# Reshaping an antibody interface against a Spo0A C-terminal domain protein

The target was a bacterial protein containing the C-terminal domain of sporulation initiation factor Spo0A: MDKQTNIALRKTLDQIGASHSLKGYTYTIRAIEKCLDDRDALRCVMKEIYAKIAEENGTTASKVERNIRNLIEVTWINGNVNAINEIFGYTVSTKKGKPTNSEFIAVITDFVSLHGQEIESDSYKWRE

The starting binder was an antibody Fv: VH: QVQLVQSGAEVKKPGASVKVSCKASGYTFTSLHFHWVRQAPGQGLEWMGRIFPASDTTKYAPRLQDRVTMTRDTSTSTVYMELSSLRSEDTAVYYCASHDKTSFYWGQGTTVTVSS VL: DVVMTQSPLSLPVTLGQPASISCKSSQSLPPLIGFTSLNWFQQRPGQSPRRLIYQVSNRDPGVPDRFSGSGSGTDFTLKISRVEAEDVGVYYCLQIGQISSLFGQGTRLEIK

Predicted structure:
């Protein structure tokens, strides 16, 4: 993943209110990086992604999955509703309306790749 | 430089389906976003939907969402658009288009004729 | 529904004179998210379209500097400082969005 896309990804996660203090923040960045790498699984096969991240971090695939799920849950409870709705569409908003890990990773990957230059350069206008 | 080569012209009857292919060459397939755009005779461009092969993410125009399906085959660097329940107003040239961060490419177009 | 509206739809221009094409987005409720993925395309007779401008104002490689784009919010403009014979064709704006993308109806530029 190039530097511009990495910056756009971090700005996007920050804009939706994802917490830097959660291990899921870093794991999410690594998961998206693996989705974009041509040498890795092209379909975002989540089990393979969890296993590779776990190996890199001296942990288990189950813990990687759980930390990403926790990041999503905390973000949907405490995050920026307008930015979330912009990226994922309207929600009635409860934790029942939150995406799966796979859906979250796929949608963020698509958004950052589609709008990354505008996000990186701060020309992307977020809804307030 | 990316080149997009589409499948050949098709003639269909109302109620049938059509599947158009678009093969990308020259660039990393998974770094591209793909759009399908159609143009009825004498009309403007109509956006049908998009697919991002890296995440297998699709978005469809609301008017078409219940009749259109977009898929990819990463092993052949090919995206597909399938339109079902064809009507005479679906007669058009169907374009695939793709882009990365800096460049935008168009296929040659595929003529689909729907006649009763 | 959100639409992109171009004006004029037909634009006869004298060679060497400037041309200006407007593209405006409508708003529907709930309001759309504002961002600047606005593109301009040229389609010459019998050809596939080609992109001229991306992200409102950036020219694609090989596009002459007589083409310029500007605008913000809901209002965008493509300008040709001096029209040449090769500029004949139909011009489209396209807003690429997260959920869907929208073309304007097209502006036919002709030499009078």
């Amino acid at each position: 993943m190039d530097k511009q896309t990495n910056i756009a990804l971090r700005k996007t996660l920050d804009q939706i209110g994802a917490s830097h203090s959660l291990k899921g923040y870093t794991y999410t960045i690594r998961a998206i990086e693996k989705c974009l790498d041509d040498r890795d699984a092209l379909r975002c096969v989540m089990k393979e992604i969890y296993a590779k991240i776990a190996e890199e971090n001296g942990t288990t695939a189950s813990k990687v999955e759980r930390n990403i799920r926790n990041l999503i849950e905390v973000t949907w409870i405490n995050g920026n509703v307008n930015a979330i709705n912009e990226i994922f569409g309207y929600t009635v908003s409860t934790k029942k309306g939150k995406p799966t890990n796979s859906e979250f990773i796929a949608v963020i990957t698509d958004f950052v790749s589609l709008h990354g230059q505008e996000i990186e350069s701060d020309s992307y206008k977020w809804r307030e | 430089q990316v080149q997009l080569v589409q499948s050949g012209a098709e003639v269909k009857k109302p109620g049938a389906s059509v599947k158009v292919s678009c093969k990308a060459s020259g660039y990393t397939f998974t770094s591209l976003h793909f759009h399908w755009v159609r143009q009825a005779p004498g009309q403007g461009l109509e956006w049908m939907g998009r697919i991002f092969p890296a995440s297998d993410t699709t978005k469809y125009a609301p008017r078409l969402q219940d009749r259109v399906t977009m898929t990819r085959d990463t092993s052949t660097s090919t995206v597909y658009m399938e339109l079902s329940s064809l009507r005479s107003e679906d007669t058009a040239v169907y374009y695939c288009a793709s882009h990365d961060k800096t460049s935008f490419y168009w296929g040659q177009g595929t003529t689909v004729t729907v006649s009763s | 529904d959100v639409v992109m509206t171009q004006s004029p739809l037909s634009l006869p221009v004298t060679l060497g004179q400037p041309a200006s094409i407007s593209c405006k987005s409508s708003q529907s409720l709930p309001p759309l998210i504002g961002f600047t993925s606005l593109n301009w395309f040229q389609q010459r007779p019998g050809q596939s379209p080609r992109r001229l401008i991306y992200q409102v104002s950036n020219r694609d490689p090989g596009v002459p500097d007589r083409f310029s784009g500007s605008g913000s919010g809901t209002d965008f403009t493509l300008k040709i400082s001096r029209v040449e014979a090769e500029d004949v064709g139909v011009y489209y704006c396209l807003q690429i969005g997260q959920i869907s993308s929208l073309f304007g109806q097209g502006t036919r530029l002709e030499i009078k």

Numbering runs sequentially along each chain. Binder residues carry the prefix VH or VL, and unprefixed residues belong to the target. All structures were predicted, and every binding outcome was computed from them rather than measured.

The site centred on a target helix bearing Ala106, Thr109, Asp110, Ser113 and Leu114. CDR-H2 lay along it, with VH Phe52 against its surface and VH Arg50 in a salt bridge with Asp110. VH Lys101 paired with Asp2, while the light chain covered the region around Glu86, Ile87, Phe111, His115 and Glu118. Each trial introduced substitutions into the best design so far, called the template.

## The central helix and the loops around it

In trial 1, the VH T57S/VL F35W variant underperformed the template in predicted binding. VH Ser57 kept the threonine's contact with Asp110 and added a hydrogen bond to it. In CDR-L1, however, VL Phe35 had rested against His115 and Tyr124, and the bulkier tryptophan lay against Lys125 instead. The lost aromatic packing may have outweighed the new bond, and the starting design remained the template.

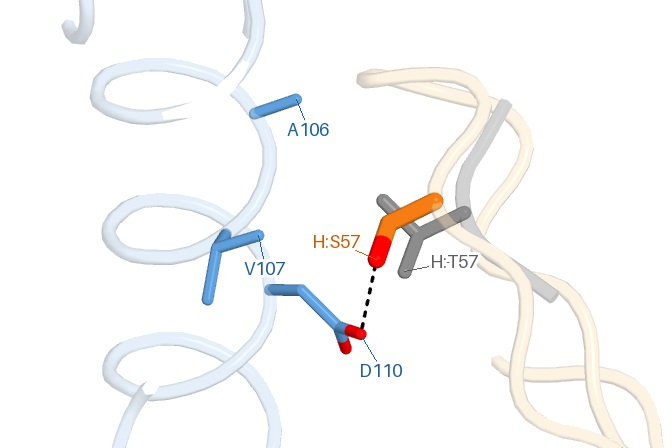
VH T57S beside Ala106, Val107 and Asp110, with the old side chain gray, the new one orange and target residues blue. Dashes in these pictures mark polar contacts in a single prediction; the text counts only contacts that most of the models share.

Trial 2, VH F52R/VL G34W, greatly weakened predicted affinity. VH Phe52 had covered Leu36, Thr109, Asp110 and Ser113, whereas VL Gly34 had only grazed Lys125. The variant could not be placed reliably on the target, so its contacts were unknown. A flexible, charged arginine may have been a poor replacement for a flat ring, or tryptophan may have crowded CDR-L1.

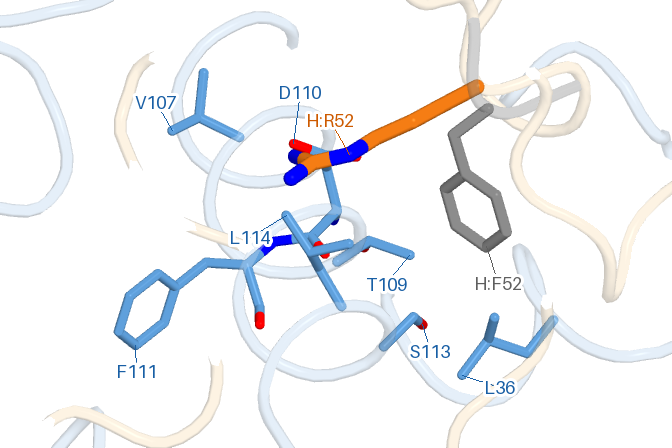
VH F52R, overlaid on the template's pose, near Leu36, Thr109, Asp110 and Ser113.

When the binder underwent VH F52T/VL F35W in trial 3, its complex was expected to form far less readily. Both substitutions replaced phenylalanines that had lain against the target, and no dependable binding arrangement emerged. VL F35W had also been part of the milder loss in trial 1, suggesting that shortening VH Phe52 cost more than trimming VH Thr57.

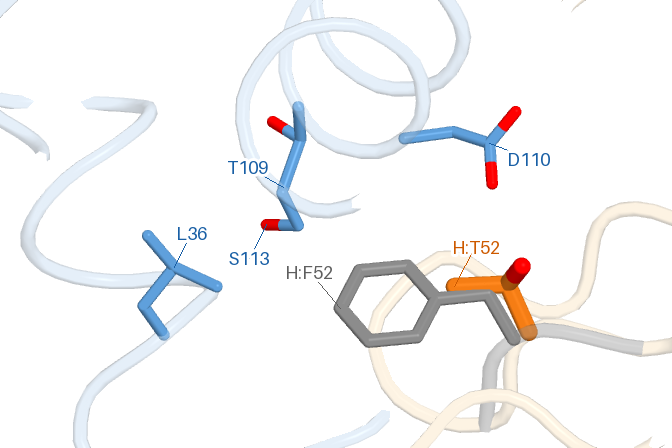
VH F52T, overlaid on the template's pose, with Leu36, Thr109, Asp110 and Ser113.

Trial 4 evaluated VH H33S/VL P31Y, and the result was modelled as a much looser binder than the template. VH His33 in CDR-H1 had leaned on Ser113 and Leu114, and VL Pro31 on Arg127. The new contacts were uncertain. Serine may have been too short to reach the helix, while losing proline could have loosened CDR-L1.

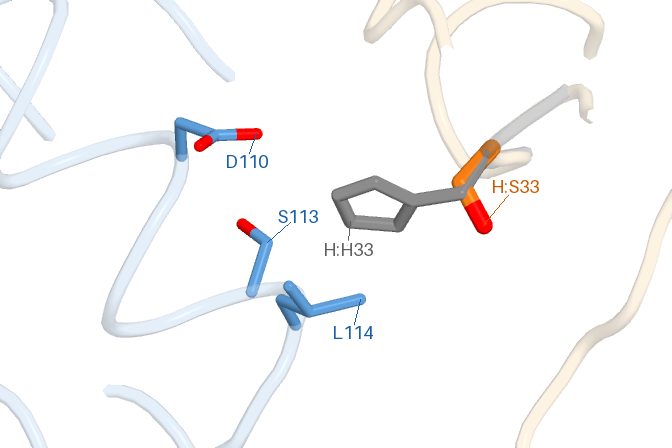
VH H33S, superimposed on the template's pose, beside Asp110, Ser113 and Leu114.

For the binder carrying VH F52L/VL T36K in trial 5, computed association was strongly disfavored relative to the template. Leucine preserved the hydrophobicity of VH Phe52 but not its flat face. Lysine replaced a threonine that had hydrogen-bonded to Glu118, placing a positive charge near an acid. Both changes looked chemically reasonable, and without a trustworthy model of the complex neither could be singled out.

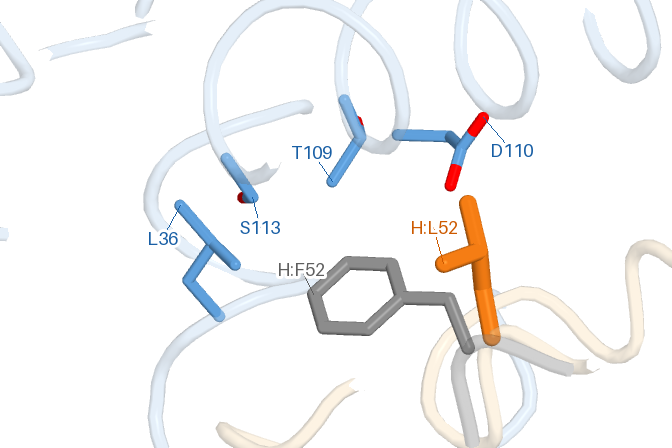
VH F52L, superimposed on the template's pose, among Leu36, Thr109, Asp110 and Ser113.

## CDR-H3 and the light-chain face

In trial 6, the predicted binding of VH H99K/D100N fell far below the template's. VH His99 had merely brushed Leu114, and VH Asp100 had made no consistent contact, so direct interactions did not explain the loss. The variant's placement was unresolved. Shifting CDR-H3 toward positive charge may have disturbed the loop that presented VH Lys101.

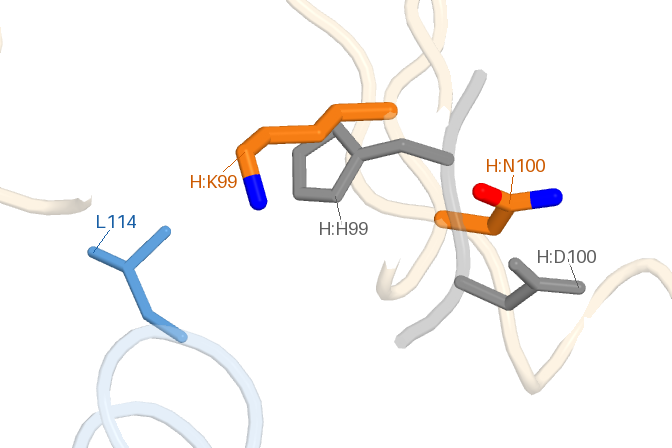
VH H99K/D100N shown with Leu114.

Trial 7, VL L32F/I99L, improved predicted affinity. Neither original residue had engaged the target consistently, and VL Phe32 did not either. In CDR-L3, VL Leu99 now rested against Gly89. Leucine branches farther from the backbone than isoleucine, which may have suited the exposed main chain of a glycine, although that substitution was not tested alone. Both were carried forward into the new template.

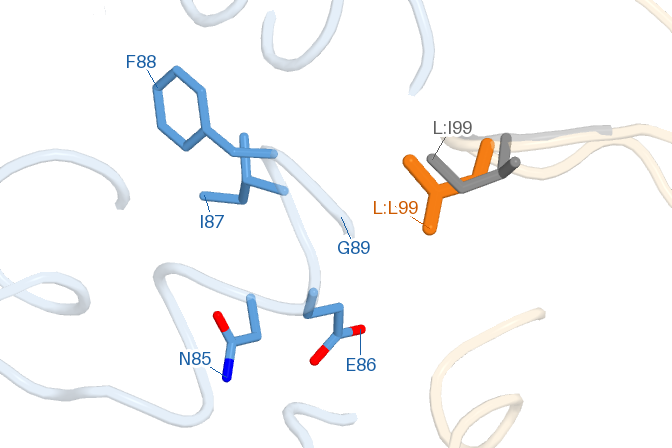
VL I99L beside the target segment from Asn85 to Gly89.

With VH R50N/VL Q98T in trial 8, the complex was predicted to form much less readily. VH Arg50 had supplied the salt bridge to Asp110, which a short, neutral asparagine could not reproduce. VL Gln98 had hydrogen-bonded to the Ile87 backbone and touched Ile87 and Phe111. The variant had no reliable docked structure, leaving the missing charge pair a plausible but unproven cause.

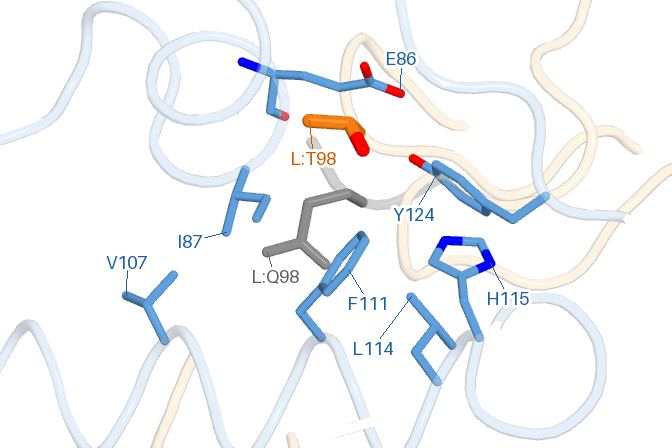
VL Q98T, overlaid on the template's pose, near Ile87, Phe111, Leu114 and His115.

Trial 9 evaluated VL I33L/Q98P, which gave a far tighter predicted binder than the template. VL Ile33 had only skimmed Glu86 and Lys125. VL Leu33 settled against Ala83, Glu86, Ile87 and Phe111, and its backbone hydrogen-bonded to Glu86. VL Pro98 gave up the glutamine's bond to Ile87 and set its ring against Phe111 and His115.

The neighbours shifted too. VL Phe32 reached Asn80 and Asn82, and VH Arg50 met Leu114, while hydrogen bonds to Glu118 from VL Thr36 and the VL Ser37 backbone disappeared. Better burial of a largely nonpolar patch apparently more than repaid the lost polar bonds. The two substitutions entered the template together.

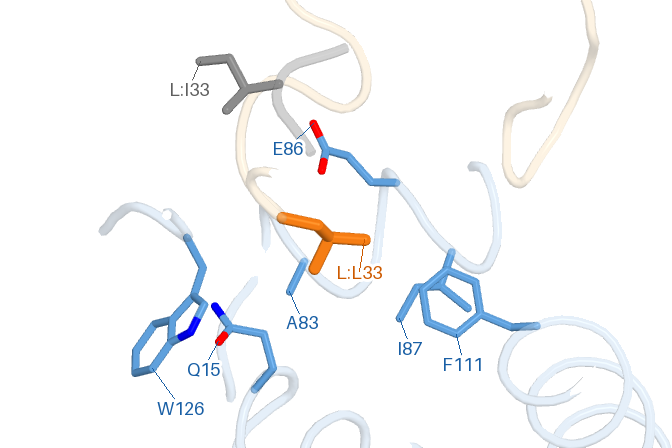
VL I33L, with the previous binder overlaid on the new pose, near Ala83, Glu86, Ile87 and Phe111.

## CDR-H2 and the Glu118 region

For the binder carrying VH S55V/S103G in trial 10, predicted association was on par with the template. VH Val55 could not keep the serine's hydrogen bond to the Ala106 backbone, but retained contact with Ala106 and Thr109 and added Cys35. VH position 103 had no persistent contact in either form. VH Thr57 moved its hydrogen bond from Ala106 to Asp110, and VL Phe32 let go of Arg127. Gains and losses seemed to cancel, and the template was kept.

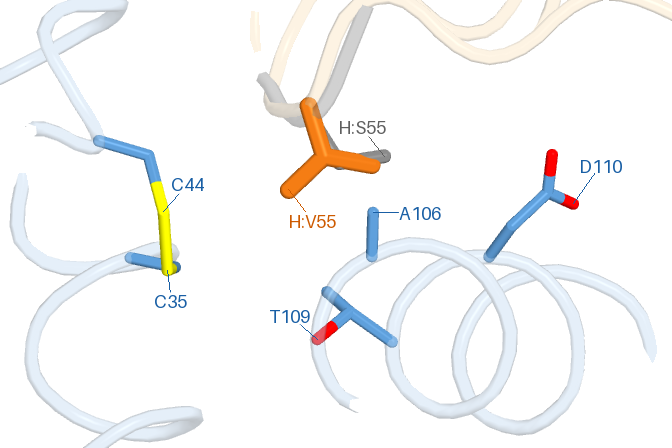
VH S55V with Cys35, Cys44, Ala106, Thr109 and Asp110.

In trial 11, the modelled binding of VH H99Q/VL T36I paralleled the template's. VH Gln99 brushed Leu114 as histidine had, and VL Ile36 remained marginal, grazing Asp122 and Lys125 as well as Glu118. Small gains elsewhere came with the loss of the contact between VL Phe32 and Arg127. Neither substitution was retained, but the result suggested that trial 6 had suffered from the lysine or from VH D100N, rather than from any need for histidine.

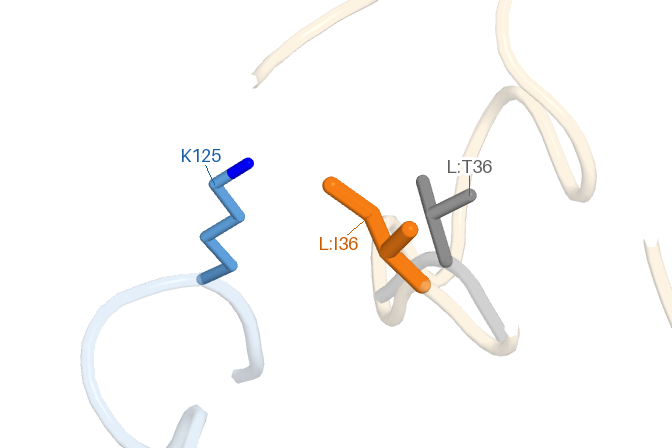
VL T36I shown with Lys125.

Trial 12, VH A54N/VL T36I, left predicted affinity essentially as it was. VH Ala54 had lightly touched Cys35, Arg43 and Cys44, and asparagine formed a hydrogen bond to the Cys35 backbone. VL Ile36 again scarcely met Glu118. A new hydrogen bond often gains little because both partners must first shed water, which may have applied here. The template did not change.

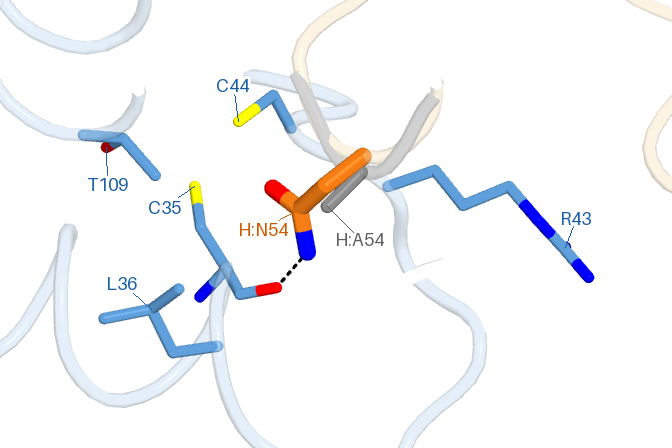
VH A54N near Cys35, Leu36, Arg43, Cys44 and Thr109.

## The Ile87 patch, Asp2 and the central helix

After VH T57G/VL L33F in trial 13, the complex was expected to form far less readily. Glycine lost both the threonine's hydrogen bond to the Ala106 backbone and its contact with Asp110. VL Phe33 kept the leucine's partners and added Gln15, Tyr124 and Trp126, so a wider footprint did not guarantee a better design. Glycine may have left CDR-H2 unanchored, or the larger ring may have fitted with strain.

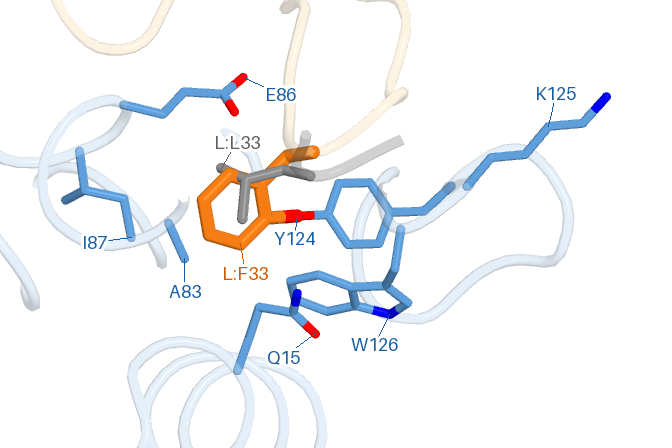
VL L33F among Gln15, Ala83, Glu86, Ile87, Tyr124 and Trp126.

Trial 14 evaluated VH K101E/VL G34L, and the computed result was a much looser binder. VH Lys101 had formed the salt bridge with Asp2, so glutamate would have set one acid against another. VL Gly34 had only skirted Ser123 and Lys125, but any side chain there might have distorted CDR-L1, consistent with trial 2. No credible complex was obtained, and the two effects could not be separated.

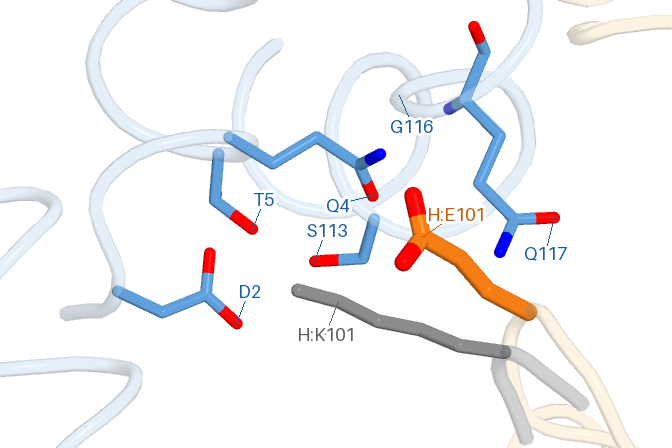
VH K101E, superimposed on the template's pose, near Asp2, Gln4, Thr5 and Gln117.

For the binder carrying VH F52S/A54G in trial 15, predicted association was disfavored relative to the template. VH Ser52 exchanged the ring's broad packing for a hydrogen bond to Asp110, and VH Gly54 made no lasting contact. VH His33 and VH Ser55 redirected their hydrogen bonds to Ser113 and Asp110, respectively. This polar network may have made the loss milder than with other replacements of VH Phe52, though the template and partner substitutions also differed.

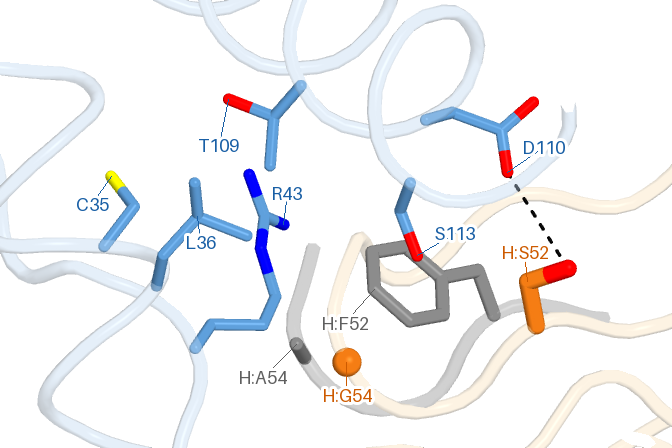
VH F52S/A54G with Cys35, Leu36, Arg43, Thr109, Asp110 and Ser113.

In trial 16, VH K101T/VL L33A greatly underperformed the template in predicted binding. Threonine removed the charge that had paired with Asp2, and alanine removed most of the side chain that had covered Ala83, Glu86, Ile87 and Phe111. The variant's contacts could not be established, and either loss might have been responsible.

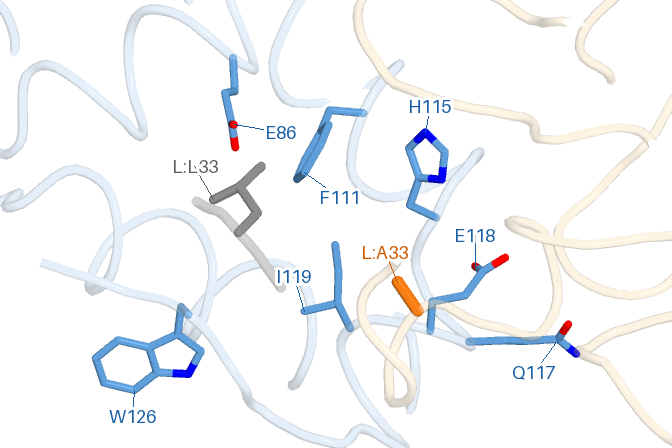
VL L33A, overlaid on the template's pose, with Glu86, Phe111, His115 and Trp126.

## The whole interface

The best design came from trial 9. It carried VL L32F/I33L/Q98P/I99L with an unchanged heavy chain, and was predicted to bind far better than the starting Fv.

Its sequence was: VH: QVQLVQSGAEVKKPGASVKVSCKASGYTFTSLHFHWVRQAPGQGLEWMGRIFPASDTTKYAPRLQDRVTMTRDTSTSTVYMELSSLRSEDTAVYYCASHDKTSFYWGQGTTVTVSS VL: DVVMTQSPLSLPVTLGQPASISCKSSQSLPPFLGFTSLNWFQQRPGQSPRRLIYQVSNRDPGVPDRFSGSGSGTDFTLKISRVEAEDVGVYYCLQIGPLSSLFGQGTRLEIK

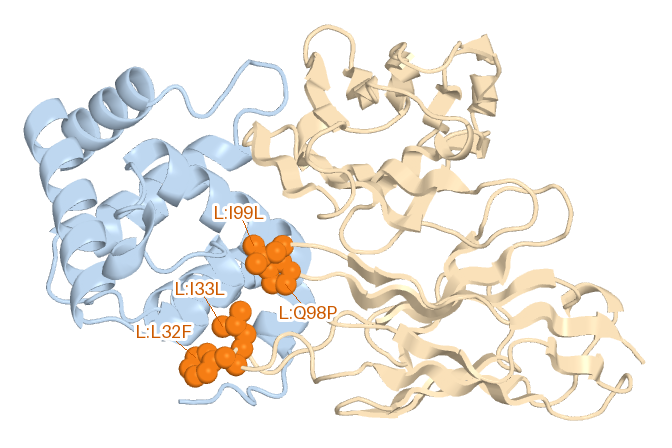
The final complex, with the target pale blue, the binder pale orange and side chains that differ from the start as orange spheres.

Because substitutions came in pairs, preferences at single positions remained inferences. On the heavy chain, the predictions favored an aromatic ring at VH 52 against the central helix, supported by VH His33 and VH Thr57. They also favored positive side chains at VH 50 and VH 101, facing Asp110 and Asp2. On the light chain, they favored nonpolar packing: leucine at VL 33 against Ile87 and Phe111, proline at VL 98 against Phe111 and His115, phenylalanine at VL 32 near Asn80 and Asn82, and leucine at VL 99 against Gly89.

The predictions tolerated modest changes such as VH A54N, VH S55V and VL T36I without rewarding them. They disfavored designs that removed either salt bridge, replaced VH Phe52, enlarged VL Gly34 or VL Phe35, or moved VL 33 to a much smaller or larger side chain. Overall, they favored a binder that kept its charge pairs and covered the target's nonpolar surfaces with closely fitting side chains.